The target was an acylphosphatase-like domain-containing protein from bacteria.

Target sequence: MHKCLIITFSVLSQDDFLRGFIQKNAAKFGLEGTAQFIEDGLVKIHACGAKDEVDNFLDLLHKSAAEKGLEDIEIEPFMKDRDFRGIFRVIGEE

Starting nanobody, numbered sequentially along the chain: QVQLVESGGGLVQAGGSLRLSCAASGSTFRIEIMGWYRQAPGKQRELVAAIILGRRLKYADSVKGRFTLSRDNAKNTVYLQMNSLKPEDTAVYYCNVYIDGRYWGQGTQVTVSS

The two are predicted to dock like this:
Amino acid sequence: MHKCLIITFSVLSQDDFLRGFIQKNAAKFGLEGTAQFIEDGLVKIHACGAKDEVDNFLDLLHKSAAEKGLEDIEIEPFMKDRDFRGIFRVIGEE
Amino acid sequence: QVQLVESGGGLVQAGGSLRLSCAASGSTFRIEIMGWYRQAPGKQRELVAAIILGRRLKYADSVKGRFTLSRDNAKNTVYLQMNSLKPEDTAVYYCNVYIDGRYWGQGTQVTVSS
């Protein structure tokens, strides 16, 4: 079963370790999409993949929240209407 | 189209206080970030204070303890109470919101004299 989620949360710091953590784990779970880092500390992730792998990625974010400083994790399903080309990318605000 | 109406700037002596307000209108979508940035002459724009996802408050280190950001969700309005103002706080203050994109106010001048 295929699943697409928008995952939104706030962070205190947007360092390279957080960006790398998200990139590596989204790729490890075979997800495609983007993680957009907004300057003030908002992160918006569009993630698509197999249901279990999307759920595993979300579970990882929840388990890592205290250590990584993630707060207010929210999810919203979306209908995939763009081609992510099977890759997951970390992008800036624009 | 989102519109931002800023008010509260002006000239004040060091040690004084000002309260900025910014009302957002024209959107039915959730406002994910509301806050204030400032830009002094010859410097880059910098974050002053923001409320993220309606909950997390973030302040620049230089204003912590002196400035307080608050939000009236019913009016989509954010307030910046600025106390113990210093000449270094002199800048144009820009209201900012993020709603699937970033929107800026026109800016309000804050001038703190010695």

All structures and binding effects described here were computed, not measured.

## Mutant 1: position 98

The first mutant carried tryptophan in place of Tyr98, a CDR3 residue that lay against the target's Ile38 and Leu42. Predicted affinity rose, and this became the running best. Tryptophan kept those contacts and also reached the target's Gln36 and Glu93, so its larger ring probably covered more of this partly hydrophobic surface.

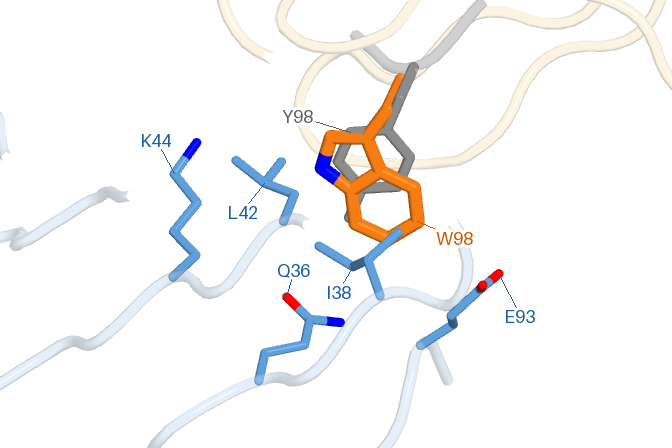
Tryptophan (orange) in place of Tyr98 (gray), with target residues including Gln36, Ile38, Leu42 and Glu93 in blue. In every panel, a dashed line is a polar contact in that particular model; some don't hold up in repeat predictions, and the text doesn't count them.

## Mutant 2: position 33

Tyrosine was put in place of Ile33, in CDR1, which touched the target's Asp40 and Leu42. The predicted effect was strongly negative, and the mutation was dropped. The complex could not be modelled reliably, perhaps because the site had no room for an aromatic ring.

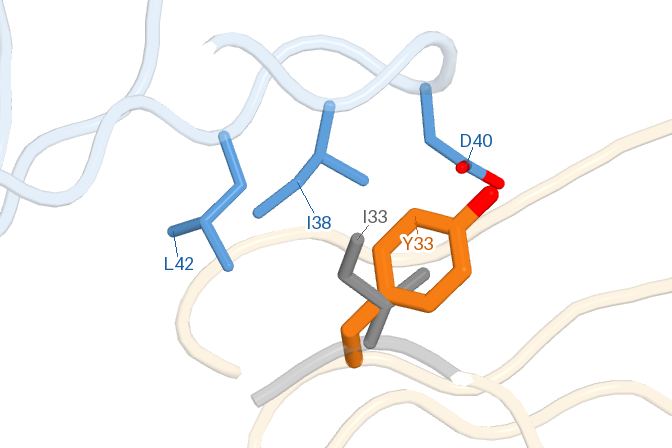
Tyrosine in place of Ile33, laid onto the earlier pose near target Ile38, Asp40 and Leu42.

## Mutant 3: positions 32 and 53

This mutant combined phenylalanine in place of Glu32 (CDR1) with methionine in place of Leu53 (CDR2). The glutamate had touched the target's Leu42 and formed a salt bridge with Lys44; the leucine had met its Thr8, Phe9 and Leu42. The result was a better predicted binder, and both mutations were kept. Phe32 rested on the target's Thr8 and Leu42, while Met53 added Asp72 and Glu74 to the leucine's contacts. Broader packing may have outweighed the lost salt bridge, though neither mutation could be credited alone.

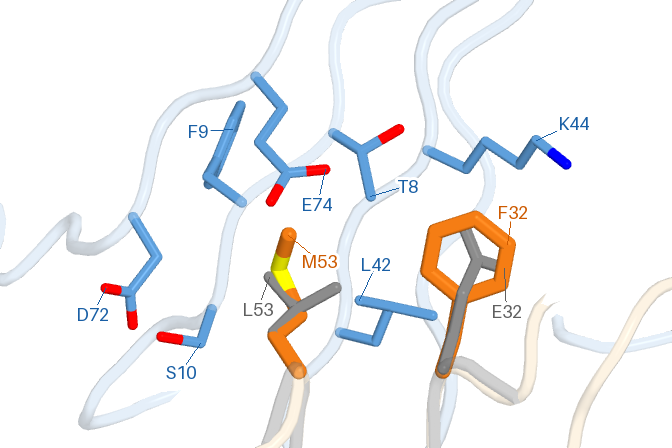
Phenylalanine in place of Glu32 and methionine in place of Leu53, near target Thr8, Phe9, Leu42, Lys44, Asp72 and Glu74.

## Mutant 4: positions 52 and 96

Valine in place of Ile52 (CDR2) came with proline in place of Asn96 (CDR3). Ile52 had contacted the target's Ser10, Asp40 and Leu42, whereas Asn96 only grazed Asp40. Predicted affinity fell sharply, and the pair was discarded. No dependable binding mode emerged. Valine may have left a gap, or proline may have distorted the base of CDR3.

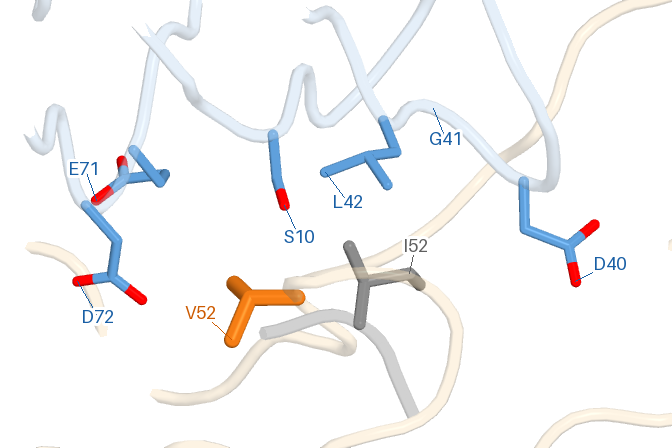
Valine in place of Ile52, near target Ser10, Asp40, Gly41 and Leu42.

## Mutant 5: positions 55 and 98

Lysine in place of Arg55, a CDR2 residue salt-bridged to the target's Asp72, was paired with tyrosine in place of Trp98, which now touched the target's Ile38, Leu42 and Lys44. This was a poorer predicted binder and was set aside. Lysine preserved the salt bridge, but tyrosine did not reach Lys44, making the smaller ring the likelier cause.

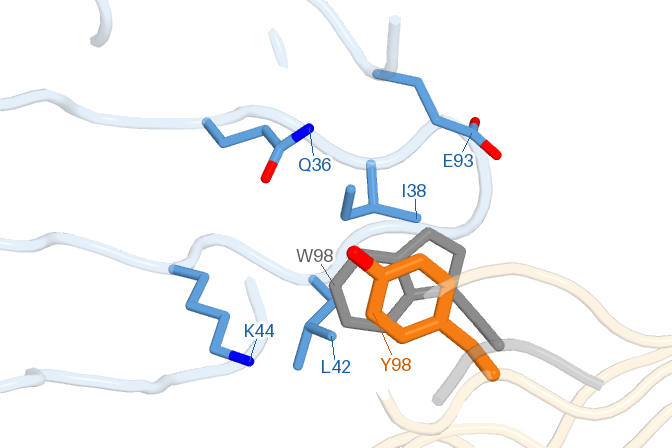
Tyrosine in place of Trp98, near target Ile38, Leu42 and Lys44.

## Mutant 6: position 55

Lysine in place of Arg55, the partner of the target's Asp72, was next tested alone. Predicted affinity was essentially unchanged, and the running best stood. The salt bridge survived, suggesting that either cation served and that tyrosine explained the previous loss.

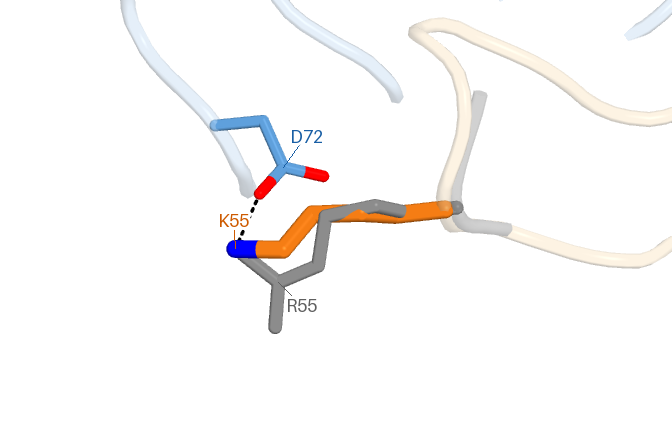
Lysine in place of Arg55, beside target Asp72.

## Mutant 7: positions 50 and 96

Here the binder had threonine in place of Ala50 (CDR2), which sat against the target's Asp40, and arginine in place of Asn96, which brushed the same residue. The pair was expected to hurt considerably and was not kept. Arg96 formed salt bridges with the target's Glu39 and Asp40, but Thr50 hardly met Asp40, the binder's framework Tyr37 lost its hydrogen bond to it, and Ile33 lost packing. The added bulk apparently disturbed a close fit for which new charge pairs could not compensate.

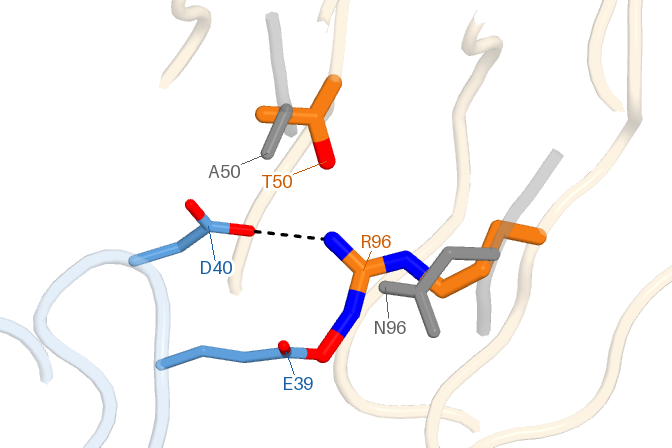
Threonine in place of Ala50 and arginine in place of Asn96, near target Glu39 and Asp40.

## Mutant 8: positions 52, 58 and 102

This mutant had leucine in place of Ile52, arginine in place of Lys58 (CDR2) and lysine in place of Arg102 (CDR3). All the original residues met the target's Asp40; Ile52 also touched Ser10 and Leu42, and Arg102 paired with Glu93. Predicted affinity dropped steeply, leaving the running best in place. Conservative as the mutations were, the model found no convincing complex, and the cause could not be isolated.

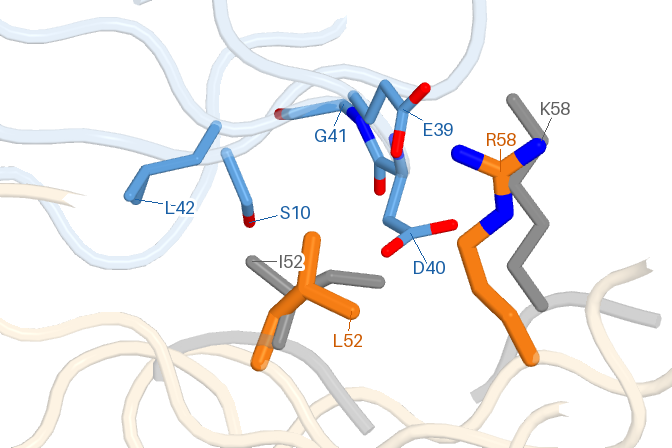
Leucine in place of Ile52 and arginine in place of Lys58, near target Ser10, Asp40 and Leu42.

## Mutant 9: position 56

Glycine was tried in place of Arg56, a CDR2 residue that lay along the target's Ser10 to Leu12, hydrogen-bonded to the Val11 backbone and formed a salt bridge with Glu71. The predicted effect was negative, so arginine stayed. Glycine made no lasting contact, and the lost interactions probably accounted for the decline.

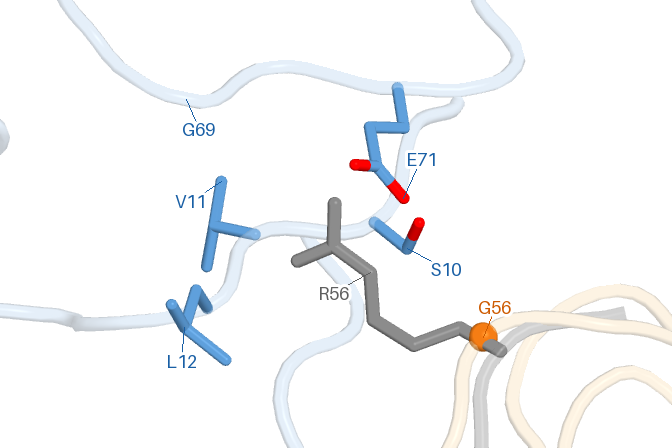
Glycine in place of Arg56, near target Ser10, Val11, Leu12 and Glu71.

## Mutant 10: positions 55, 58 and 99

Lysine in place of Arg55 and arginine in place of Lys58 were joined by threonine in place of Ile99 (CDR3). The old residues had, respectively, paired with the target's Asp72, touched Asp40 and skimmed Lys44. Predicted affinity rose, and all three mutations entered the running best. Lys55 held its salt bridge, Arg58 hydrogen-bonded to the Asp40 backbone, and although Thr99 made no stable contact, the binder's neighbouring Asp100 paired with the target's Lys44. Either new interaction might have contributed.

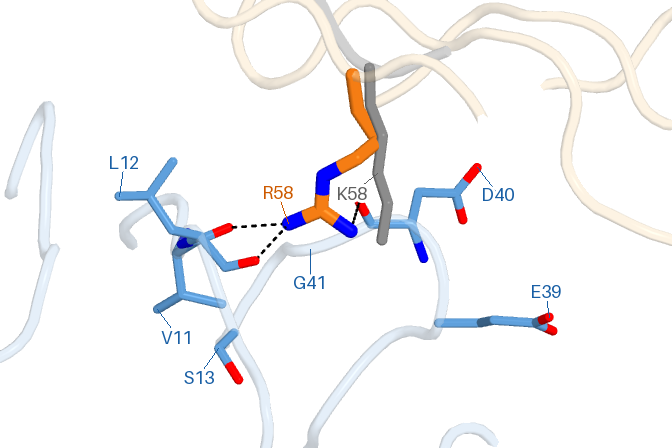
Arginine in place of Lys58, near target Glu39, Asp40 and Gly41.

## Mutant 11: positions 53 and 98

Serine in place of Met53 accompanied tyrosine in place of Trp98. The methionine had spanned the target's Thr8, Phe9, Leu42, Asp72 and Glu74, and the tryptophan its Ile38, Leu42, Lys44 and Glu93. A much poorer predicted binder resulted and was rejected. Serine scarcely reached Leu42, tyrosine retained only Ile38 and Leu42, and the binder's Lys55 lost its salt bridge. Shrinking both side chains probably removed too much packing.

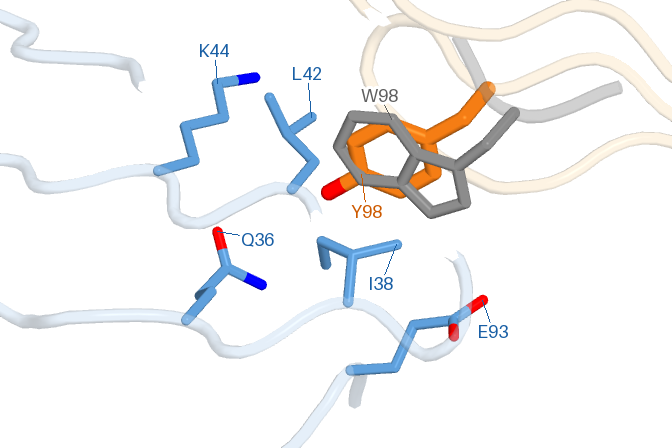
Tyrosine in place of Trp98, near target Ile38, Leu42, Lys44 and Glu93.

## Mutant 12: position 32

Glutamine was introduced in place of Phe32, which covered the target's Thr8 and Leu42. The mutation was expected to hurt and was not retained. Glutamine hydrogen-bonded to the target's Lys44 but lost Thr8, and nearby salt bridges rearranged. As with the original glutamate, a polar link to Lys44 seemed to be worth less than aromatic packing.

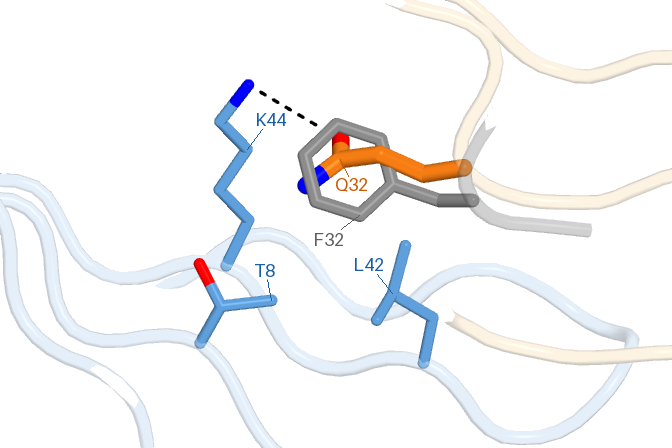
Glutamine in place of Phe32, near target Thr8, Leu42 and Lys44.

## Mutant 13: position 33

This mutant bore arginine in place of Ile33, which by now contacted the target's Ile38, Asp40 and Leu42. Predicted affinity fell heavily, and isoleucine remained. Despite the nearby acid, no credible pose was obtained. Together with the tyrosine result, this suggested a confined site suited to a compact hydrophobic residue.

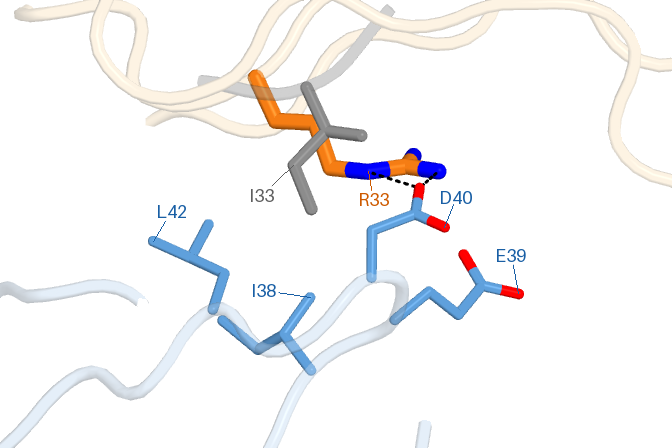
Arginine in place of Ile33, near target Ile38, Asp40 and Leu42.

## Mutant 14: positions 29 and 32

In CDR1, serine in place of Phe29, which had no persistent target contact, was combined with tryptophan in place of Phe32, which touched the target's Thr8 and Leu42. The predicted effect was positive, and this became the running best. Trp32 met the same residues and Ser29 stayed out of contact. Elsewhere, the binder's Arg56 and Arg58 gained salt bridges to the target's Asp72 and Glu71, respectively, while giving up other contacts. The larger ring may have fitted better, but the contacts did not clearly explain the gain.

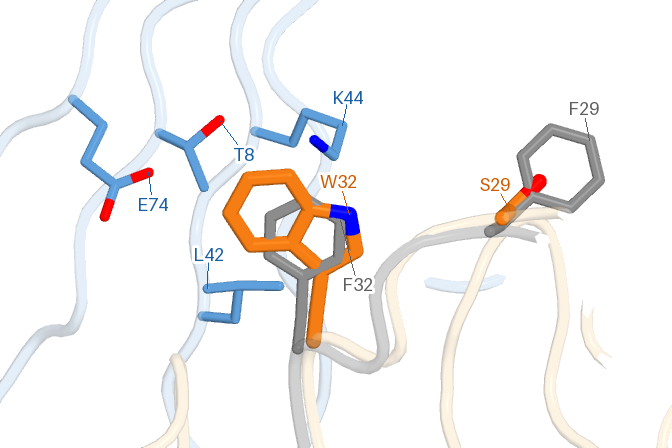
Serine in place of Phe29 and tryptophan in place of Phe32, with target Thr8, Leu42, Lys44 and Glu74.

## Mutant 15: positions 50 and 52

Threonine in place of Ala50 was tested with serine in place of Ile52. Both original residues touched the target's Asp40, and Ile52 also met Gly41 and Leu42. The pair made a far poorer predicted binder and was abandoned. Its placement on the target was uncertain; crowding at position 50 and lost hydrophobic packing at 52 were both plausible causes.

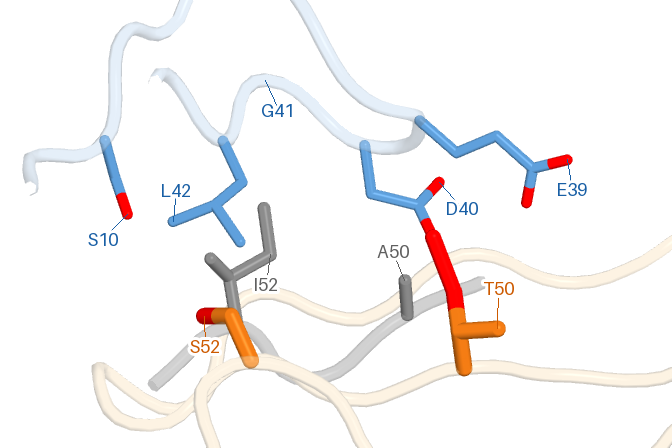
Threonine in place of Ala50 and serine in place of Ile52, near target Asp40, Gly41 and Leu42.

## Mutant 16: positions 53 and 102

Glycine in place of Met53 came with asparagine in place of Arg102. Met53 had covered the target's Thr8, Phe9, Leu42, Asp72 and Glu74, while Arg102 formed salt bridges with its Asp40 and Glu93. The predicted effect was severely negative, and the running best was unchanged. No trustworthy complex was modelled, presumably because broad packing and a positive charge were removed together.

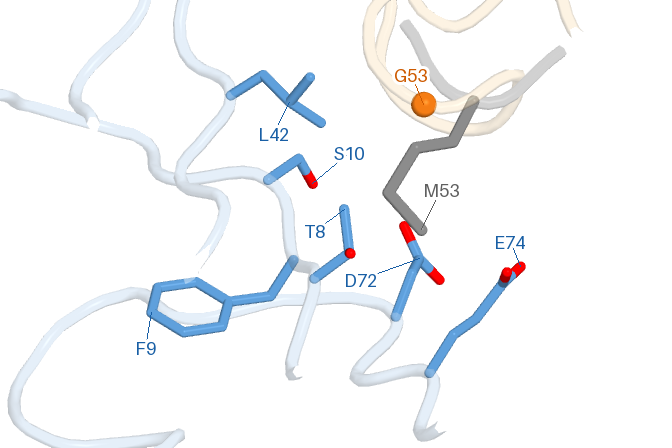
Glycine in place of Met53, laid onto the earlier pose near target Thr8, Phe9, Leu42, Asp72 and Glu74.

## The final design and the target's preferences

The best design overall was mutant 14, a far better predicted binder than the start, with a confidently modelled interface. It had acquired Ser29, Trp32, Met53, Lys55, Arg58, Trp98 and Thr99.

Final sequence: QVQLVESGGGLVQAGGSLRLSCAASGSTSRIWIMGWYRQAPGKQRELVAAIIMGKRLRYADSVKGRFTLSRDNAKNTVYLQMNSLKPEDTAVYYCNVWTDGRYWGQGTQVTVSS

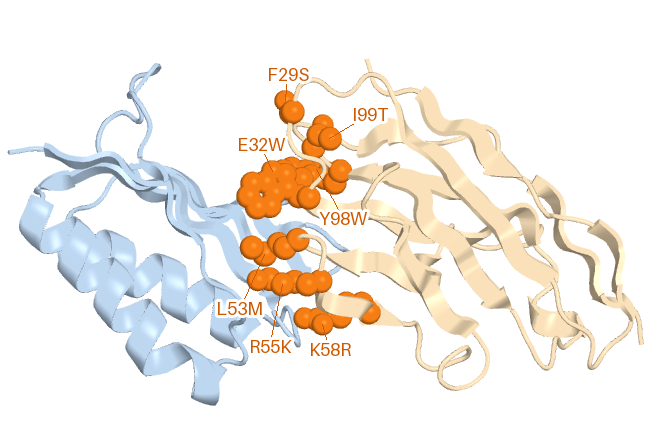
The final complex, with the target in pale blue, the binder in pale orange and side chains differing from the start as orange spheres.

The predictions favored hydrophobic packing around the target's Leu42 and the adjacent Thr8 and Ile38. On the binder, this meant a large aromatic residue at 32, tryptophan at 98, a long nonpolar side chain at 53, and isoleucine at 33 and 52. The favored designs enclosed the target's Asp40 with the binder's Tyr37, Leu47 and small Ala50. They met the surrounding target acids with positive charges: Arg30 for Glu74, lysine or arginine at 55 for Asp72, Arg56 and Arg58 for Glu71, and Arg102 for Asp40 and Glu93.

The predictions argued against bulky residues at binder position 33, polar ones at 32, a smaller ring at 98 and loss of the Arg56 side chain. Every mutant that altered 50, 52, 96 or 102, or shortened 53, also had much lower predicted affinity, although these mutations were only ever tested in combination.